The target is the transcriptional activator of the cad operon from Vibrio ishigakensis.

Target sequence: MKNQKVQFRIDEWLFVPYEDKFILHGETIVIDNRLSKLFHFLCENPDIVFSRDELINEVWNGSILSDQVITQAIFELRKILKQHGNHPYGYIVTVPKRGYKLDATVERIIEPAKGLLRVSSKKKSSSNC

Starting minibinder sequence: PIPWEFLSKRQRQVVYIMQDAQKLLKNSTGKGAKKLRKEIKDEIKKRAKNNGLESIEEYFLSQ

Predicted structure:
């Protein structure tokens, strides 16, 4: 569902992938879209281990990216998440010889579609609630 | 050096994080990489200090 405005809550973090940002305690941290795409994928697949090659293929469609690109993306995400969280392992966990996973309870939040505005324009005879 | 078997699960994750940072440091060469290399080194130092791993810090900084 690529047209939905999904958000993710992890502990006190709110991640808003369609705006490339994290929110914590009312403060906004804008991140590079490359990082946003990686973290979005991990949030949709919590606790599942992915190799570096799998992440490159799933997140960036296997375009010419090297292992260094994924290593840098993981490093930057870990740095951000460490500054404003208290997860004992830093959320993005290395599973030796296998890859990475997001070790967190992730609440998926979907904004309502704008179709409600069309319904409410016909509305106020139904302000019955 | 601290034997691997005496590291907690948290400390083992920190070692993996520092290994990834070391790999990134090794490949961050050339003109204009000075700021990135400093950021990587600072992160390794901070993670080592915050997790009781100062005794192995220099191994990860040696690139």

Every structure and every effect on binding described here is a computed prediction, not an experimental measurement.

## Candidate 1: L24F

With L24F, the modelled interface deteriorates sharply relative to the parent sequence, which for now is the starting design. L24, on the binder's first helix, lies against the target's Q68, T71, Q72 and F75, and also makes a backbone hydrogen bond with Q68. With phenylalanine here, the binder cannot be placed reliably. The likely reading is that leucine fits this helical surface closely and a rigid ring does not. The edit is dropped.

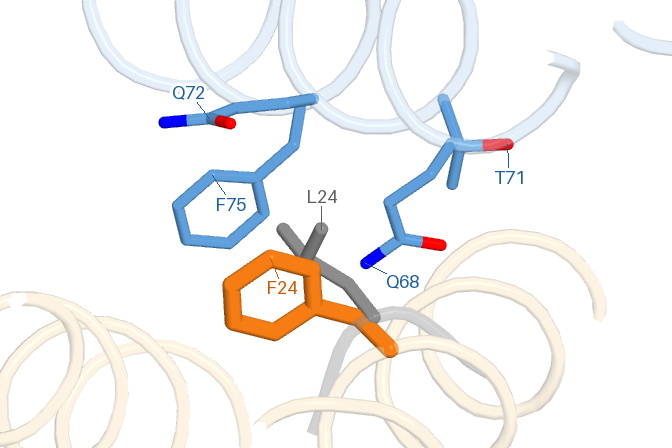
L24F overlaid on the parent pose beside Q68, T71, Q72 and F75, with the old side chain gray, the new one orange and target residues blue. Throughout, dashed lines are the polar contacts of just the one model drawn; the discussion ignores those that don't recur across predictions.

## Candidate 2: A21V/E39G

The modelled interface deteriorates severely under A21V/E39G, and neither edit is kept. In the parent sequence, A21 touches the target's F75, while E39, on the second helix, forms a salt bridge with the target's K79. The variant has no dependable docking arrangement. Glycine removes the charge and tends to weaken a helix, and valine adds branching close to F75, so either could be responsible.

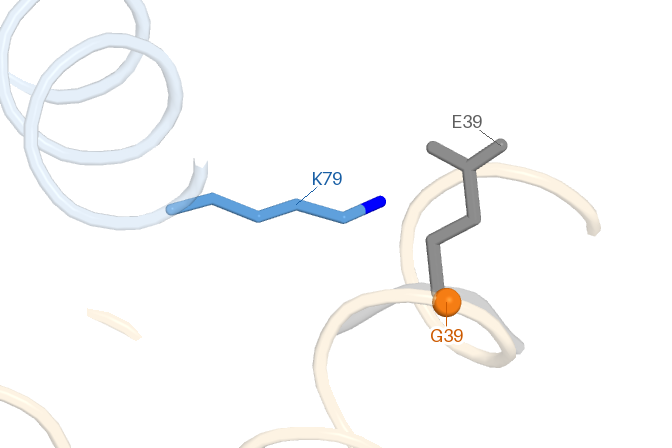
E39G superimposed on the parent pose, near the target's K79.

## Candidate 3: V15I

V15I leaves the modelled interface essentially unchanged. Although position 15 belongs to the first helix, neither valine nor isoleucine makes a persistent contact with the target. The extra carbon apparently has nothing to engage, and the parent sequence keeps its valine.

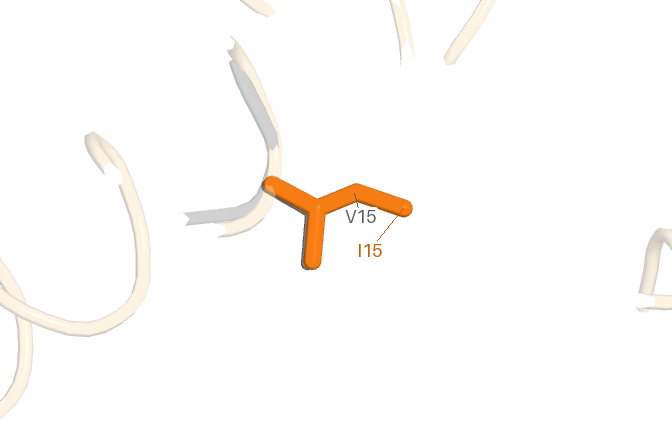
V15I, with no target residue near enough to draw.

## Candidate 4: I17W/L24E

I17W/L24E makes the modelled interface deteriorate sharply. The binder's I17 normally rests against the target's R78, and L24 covers the patch from Q68 to F75. No trustworthy complex emerges once both are replaced. Tryptophan demands much more room, and glutamate puts a charge where leucine offered a nonpolar surface. This pair cannot separate the two effects, and both edits are discarded.

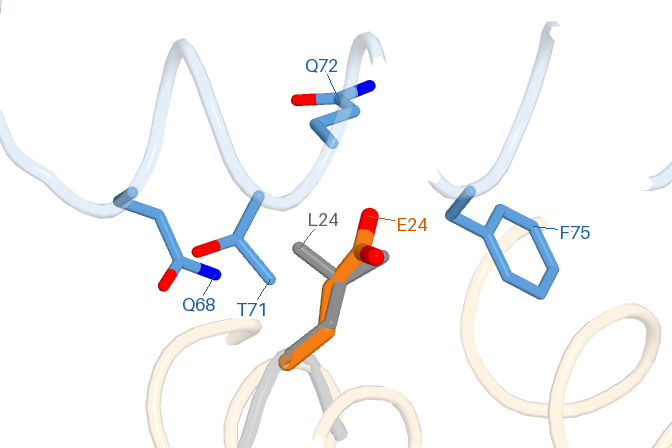
L24E overlaid on the parent pose, with the target's Q68, T71, Q72 and F75.

## Candidate 5: S28D

After S28D, the modelled interface deteriorates. S28 sits in the loop after the binder's first helix and only grazes the target's Q68. Aspartate loses even that contact, although the binder's D20 now touches the target's T71. Perhaps a carboxylate suits this loop poorly, but such small contact changes do not really explain the decline. Serine stays.

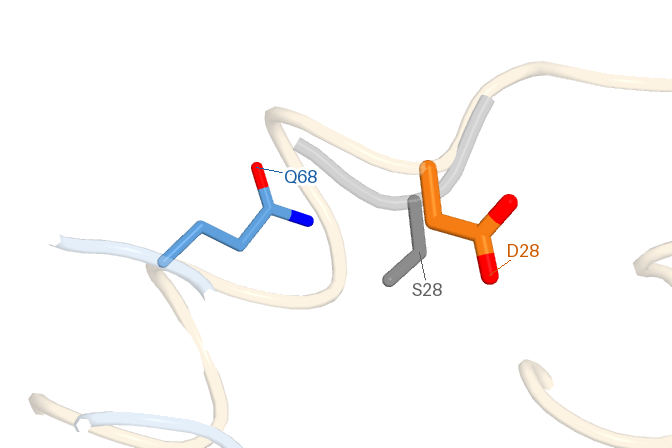
S28D near the target's Q68.

## Candidate 6: K9N/E43D

The modelled interface deteriorates with K9N/E43D. On the first helix, K9 leans against the target's loop residue Y89, which asparagine no longer reaches. On the second, D43 preserves both of E43's interactions, the contact with the target's F75 and the salt bridge to K82. However, the binder's A21 slips away from F75. The shorter acid may subtly alter how the helices sit, though its effect cannot be distinguished from that of K9N. Neither edit goes forward.

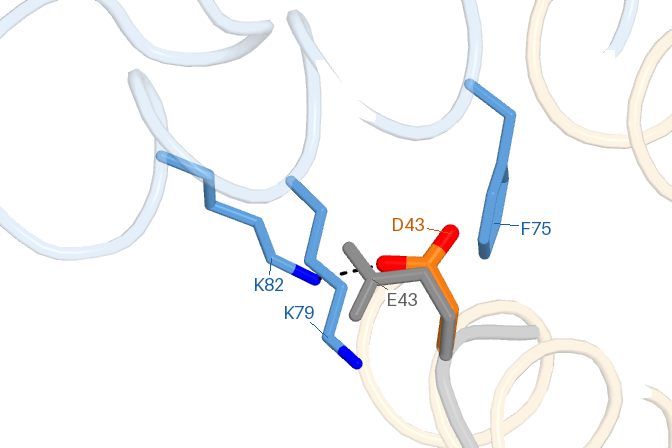
E43D with the target's F75, K79 and K82.

## Candidate 7: D20M/L24N

For D20M/L24N, the modelled interface deteriorates drastically. The binder's D20 forms a salt bridge with the target's R78 and a hydrogen bond with Y100, and methionine can replace neither. One helical turn along, asparagine puts a polar amide where L24 meets the target helix. The variant's position on the target becomes uncertain, plausibly because two neighbouring anchors change at once. The parent sequence stands.

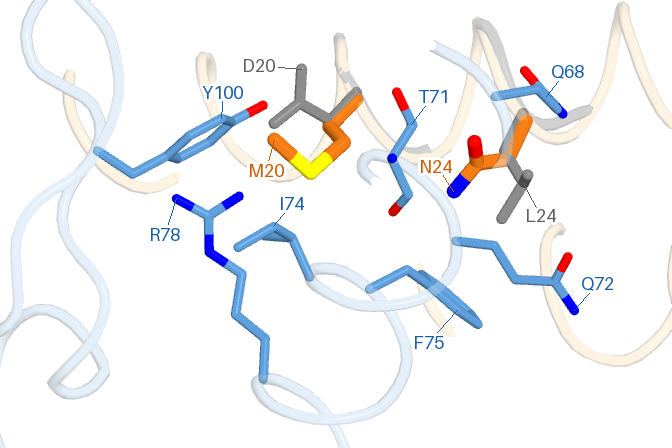
D20M and L24N placed on the parent pose, among target residues including Q68, F75, R78 and Y100.

## Candidate 8: E39R

E39R causes the modelled interface to deteriorate sharply. The salt bridge to the target's K79 gives way to two positive charges close together. Arginine does find a new partner in the target's E76, but the binder shifts, and both L24's packing against the target's Q68 and N27's hydrogen bond to it are lost. The new ion pair evidently fails to compensate. This single edit argues for an acid opposite K79, and E39 is retained.

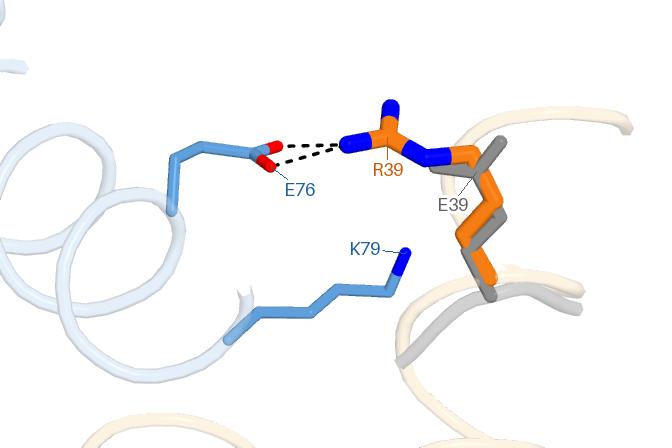
E39R beside the target's E76 and K79.

## Candidate 9: Q13R/D20I

With Q13R/D20I, the modelled interface again deteriorates severely, and the pair is set aside. The binder's Q13 lies against the target's Y89 and V93 and hydrogen-bonds to the backbone of T94, in a strand. Arginine is longer and may not reproduce that geometry, while isoleucine removes D20's pairing with R78 and Y100. The complex is too poorly defined to show new contacts, and either change could account for the result.

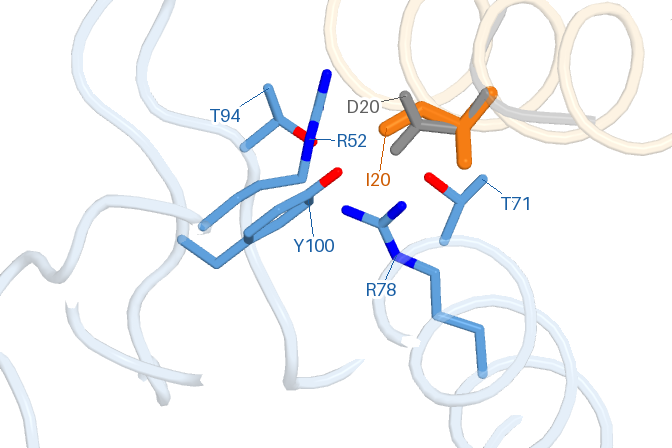
D20I superimposed on the parent pose, with the target's R52, T71, R78, T94 and Y100.

## Candidate 10: R10Y/Y16W

R10Y/Y16W gives a modelled interface that deteriorates. The binder's R10 touches both P88 and Y89 in the target loop, whereas tyrosine keeps only Y89. Tryptophan at position 16 meets the same target residues as Y16, namely T94 and P96, so its larger ring gains no new partner. Losing P88 is a possible cause, but a poorer tryptophan fit cannot be excluded. Both original residues remain.

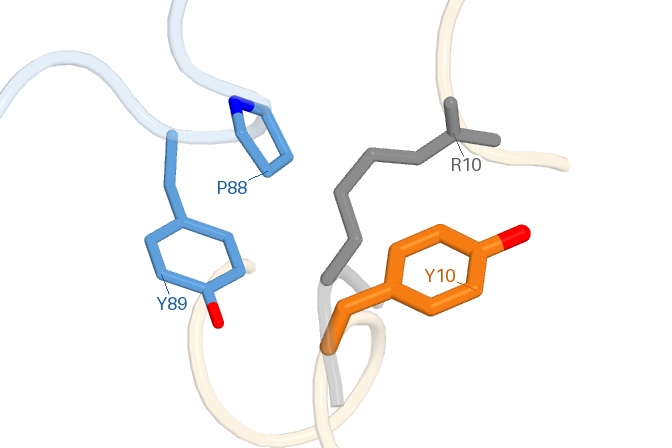
R10Y next to the target's P88 and Y89.

## Candidate 11: I17R/D20E

The modelled interface deteriorates steeply on introducing I17R/D20E. Both binder positions face the target's R78, with I17 supplying nonpolar contact and D20 the countercharge. Arginine would bring a positive charge alongside R78, and glutamate, though still acidic, carries its carboxylate one carbon farther out. No convincing binding mode is found. Repulsion and altered reach are both reasonable suspects, and neither edit is adopted.

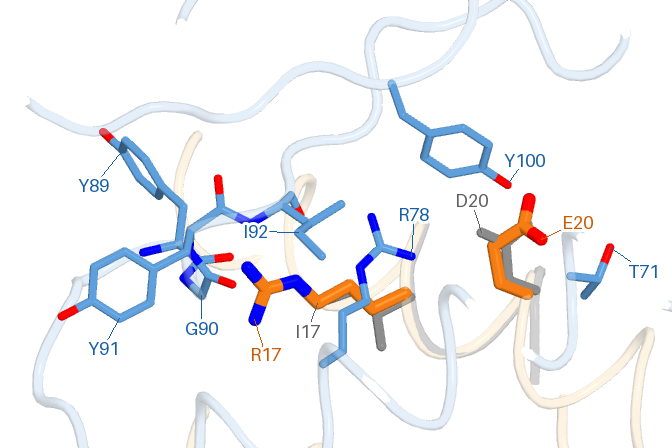
D20E and I17R overlaid on the parent pose, with target residues including T71, R78, Y89 and Y100.

## Candidate 12: L36S/E43F

Under L36S/E43F, the modelled interface deteriorates heavily and the docking becomes unreliable. On the second helix, L36 only brushes the target's Q72, while E43 contacts F75 and pairs with K82. Phenylalanine gives up that salt bridge and may crowd F75. Serine removes a hydrophobic side chain that could also be supporting the binder's own fold. The contributions cannot be separated, and the parent sequence is unchanged.

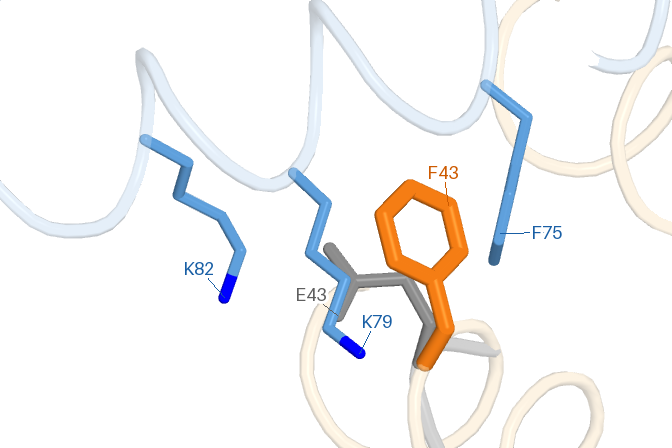
E43F placed on the parent pose, near the target's F75, K79 and K82.

## Candidate 13: I17W

I17W alone makes the modelled interface deteriorate sharply, so it is rejected. Isoleucine fits against the target's R78, but with tryptophan the binder has no well-defined placement. An indole can stack with arginine in principle, yet here there is probably too little room. This edit is enough to produce the kind of loss seen in candidate 4, which therefore says little about L24E itself.

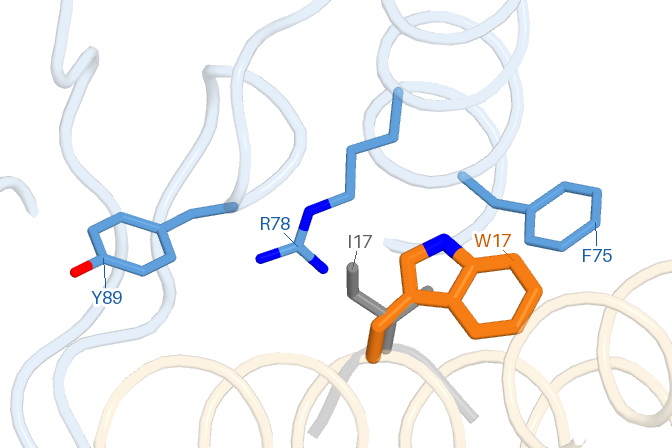
I17W with the target's F75, R78 and Y89.

## Candidate 14: L36F/E39K

With L36F/E39K, the modelled interface deteriorates greatly, leaving no credible bound arrangement. Phenylalanine enlarges a binder residue that only just reached the target's Q72, and lysine replaces the acidic partner of the target's K79 with a like charge. The result agrees with the charge reversal in candidate 8, although L36F may contribute too. Both edits are left behind.

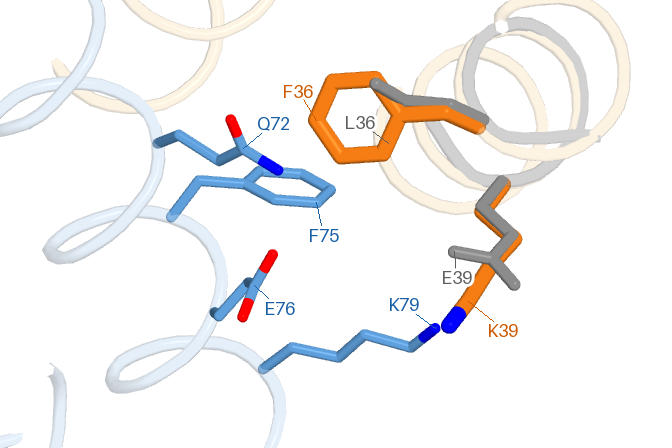
E39K and L36F superimposed on the parent pose, with the target's Q72, F75, E76 and K79.

## Candidate 15: A21D/N50E

The modelled interface improves with A21D/N50E, and this becomes the parent sequence. N50, on the second helix, had no lasting target contact, but glutamate forms a salt bridge with the target's K82, joining E43. Aspartate at position 21 keeps alanine's contact with the target's F75.

The first helix also adjusts. V14 and I17 gain contact with the target's Y89 as K9 loses it, D20 switches its hydrogen bond from Y100 to T94, and N27 loses its hydrogen bond to Q68. Extra negative charge plausibly suits this lysine- and arginine-rich face, though neither edit can be credited individually.

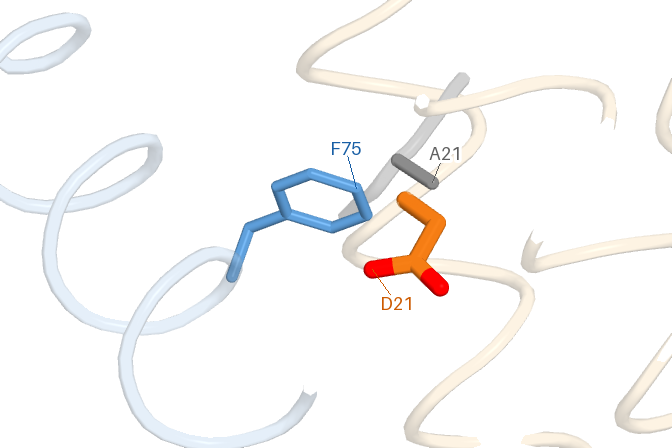
A21D against the target's F75.

## Candidate 16: K9P

K9P improves the modelled interface further and joins the parent sequence. By now K9 has no consistent contact with the target, and proline makes none either, so the contacts do not explain the gain. Proline might stabilize the beginning of the first helix, or removing a positive charge might help near a basic surface, but both ideas are conjecture.

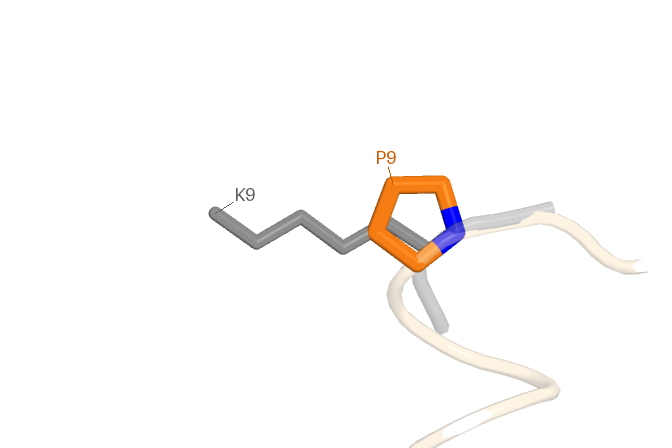
K9P, with no target residue within drawing range.

## Candidate 17: I17Y/E43K

On making I17Y/E43K, the modelled interface deteriorates sharply. The binder's I17 now nestles against both R78 and Y89 of the target, and E43 still contacts F75 and pairs with K82. The variant cannot be docked with any assurance. Tyrosine may crowd its site, as tryptophan seemed to, while lysine would repel K82. Either could suffice, and neither is carried forward.

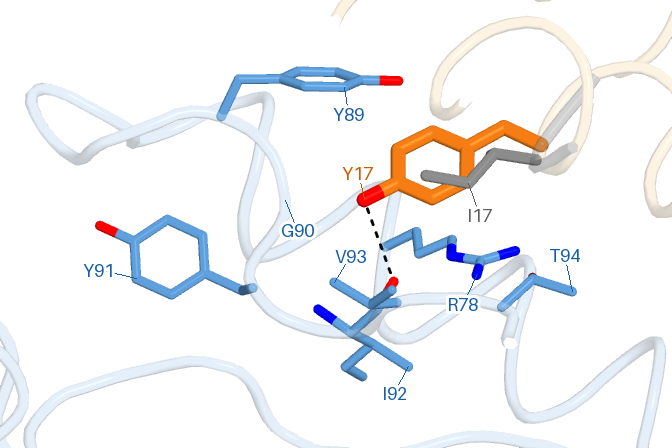
I17Y overlaid on the parent pose, with the target's R78 and residues Y89 through T94.

## Candidate 18: D20V

The modelled interface deteriorates with D20V. Aspartate forms a salt bridge with the target's R78 and both touches and hydrogen-bonds to T94. Valine manages only glancing contacts with T71, T94 and Y100. This isolated edit suggests that the site needs a carboxylate's polar interactions, consistent with the earlier pairs containing methionine or isoleucine here. D20 stays.

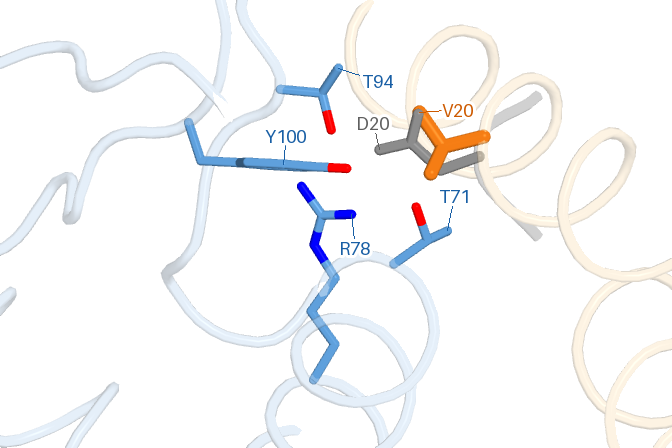
D20V among the target's T71, R78, T94 and Y100.

## Candidate 19: K23E/S28T

With K23E/S28T, the modelled interface improves, and both edits are kept. K23, on the first helix, held a positive charge near the target's R52, and glutamate turns that likely repulsion into a salt bridge. In the binder's loop, S28 had no regular partner, whereas threonine hydrogen-bonds to the target's Q68. Both changes make chemical sense, but their separate shares of the gain are unknown.

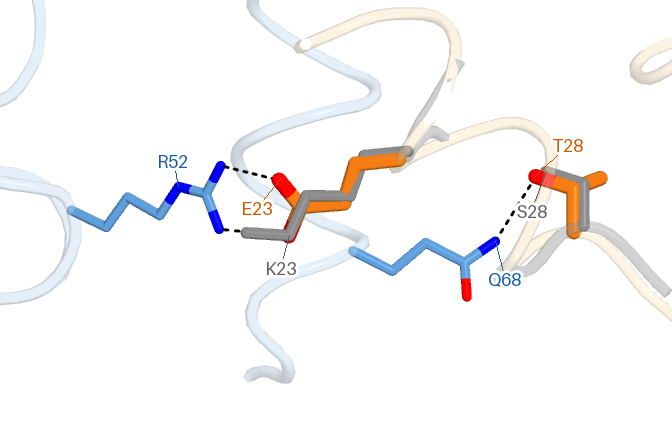
K23E and S28T with the target's R52 and Q68.

## The final design

Candidate 19 is the best design overall, carrying K9P/A21D/K23E/S28T/N50E. Its modelled interface is greatly improved over the start, and the complex is predicted with confidence.

Final sequence: PIPWEFLSPRQRQVVYIMQDDQELLKNTTGKGAKKLRKEIKDEIKKRAKENGLESIEEYFLSQ

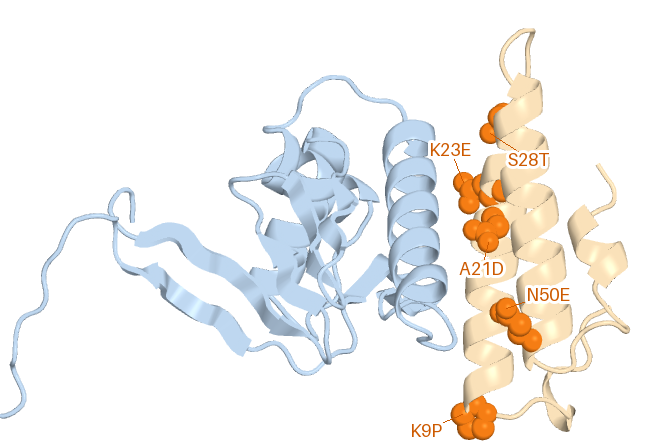
The whole final complex, with the target pale blue, the binder pale orange and side chains that differ from the start as orange spheres.

## What this target wants

The predictions favor acidic binder residues opposite the target's basic ones: D20 at R78, E23 at R52, E39 at K79, and E43 and E50 at K82. Single edits support this most directly at positions 20 and 39. Length may matter too, since the pairs containing D20E and E43D both lose ground.

Alongside these charges, the predictions favor moderately sized aliphatic side chains, with I17 against the target's R78 and Y89, and L24 against Q68, T71, Q72 and F75. The binder's D21, I40 and E43 also gather around F75, and L36 meets Q72. Toward one end of the interface, the binder's Q13 hydrogen-bonds to the T94 backbone, Y16 covers T94 and P96, and R47 hydrogen-bonds to the Y89 backbone. At the other, N27 and the small, neutral T28 engage the target's Q68. Proline is favored over lysine at binder position 9, for reasons that remain unclear.

The models argue against large aromatics at binder positions 17 and 24, a hydrophobic replacement for D20, aspartate at 28, and positive charges facing the target's lysines and arginines.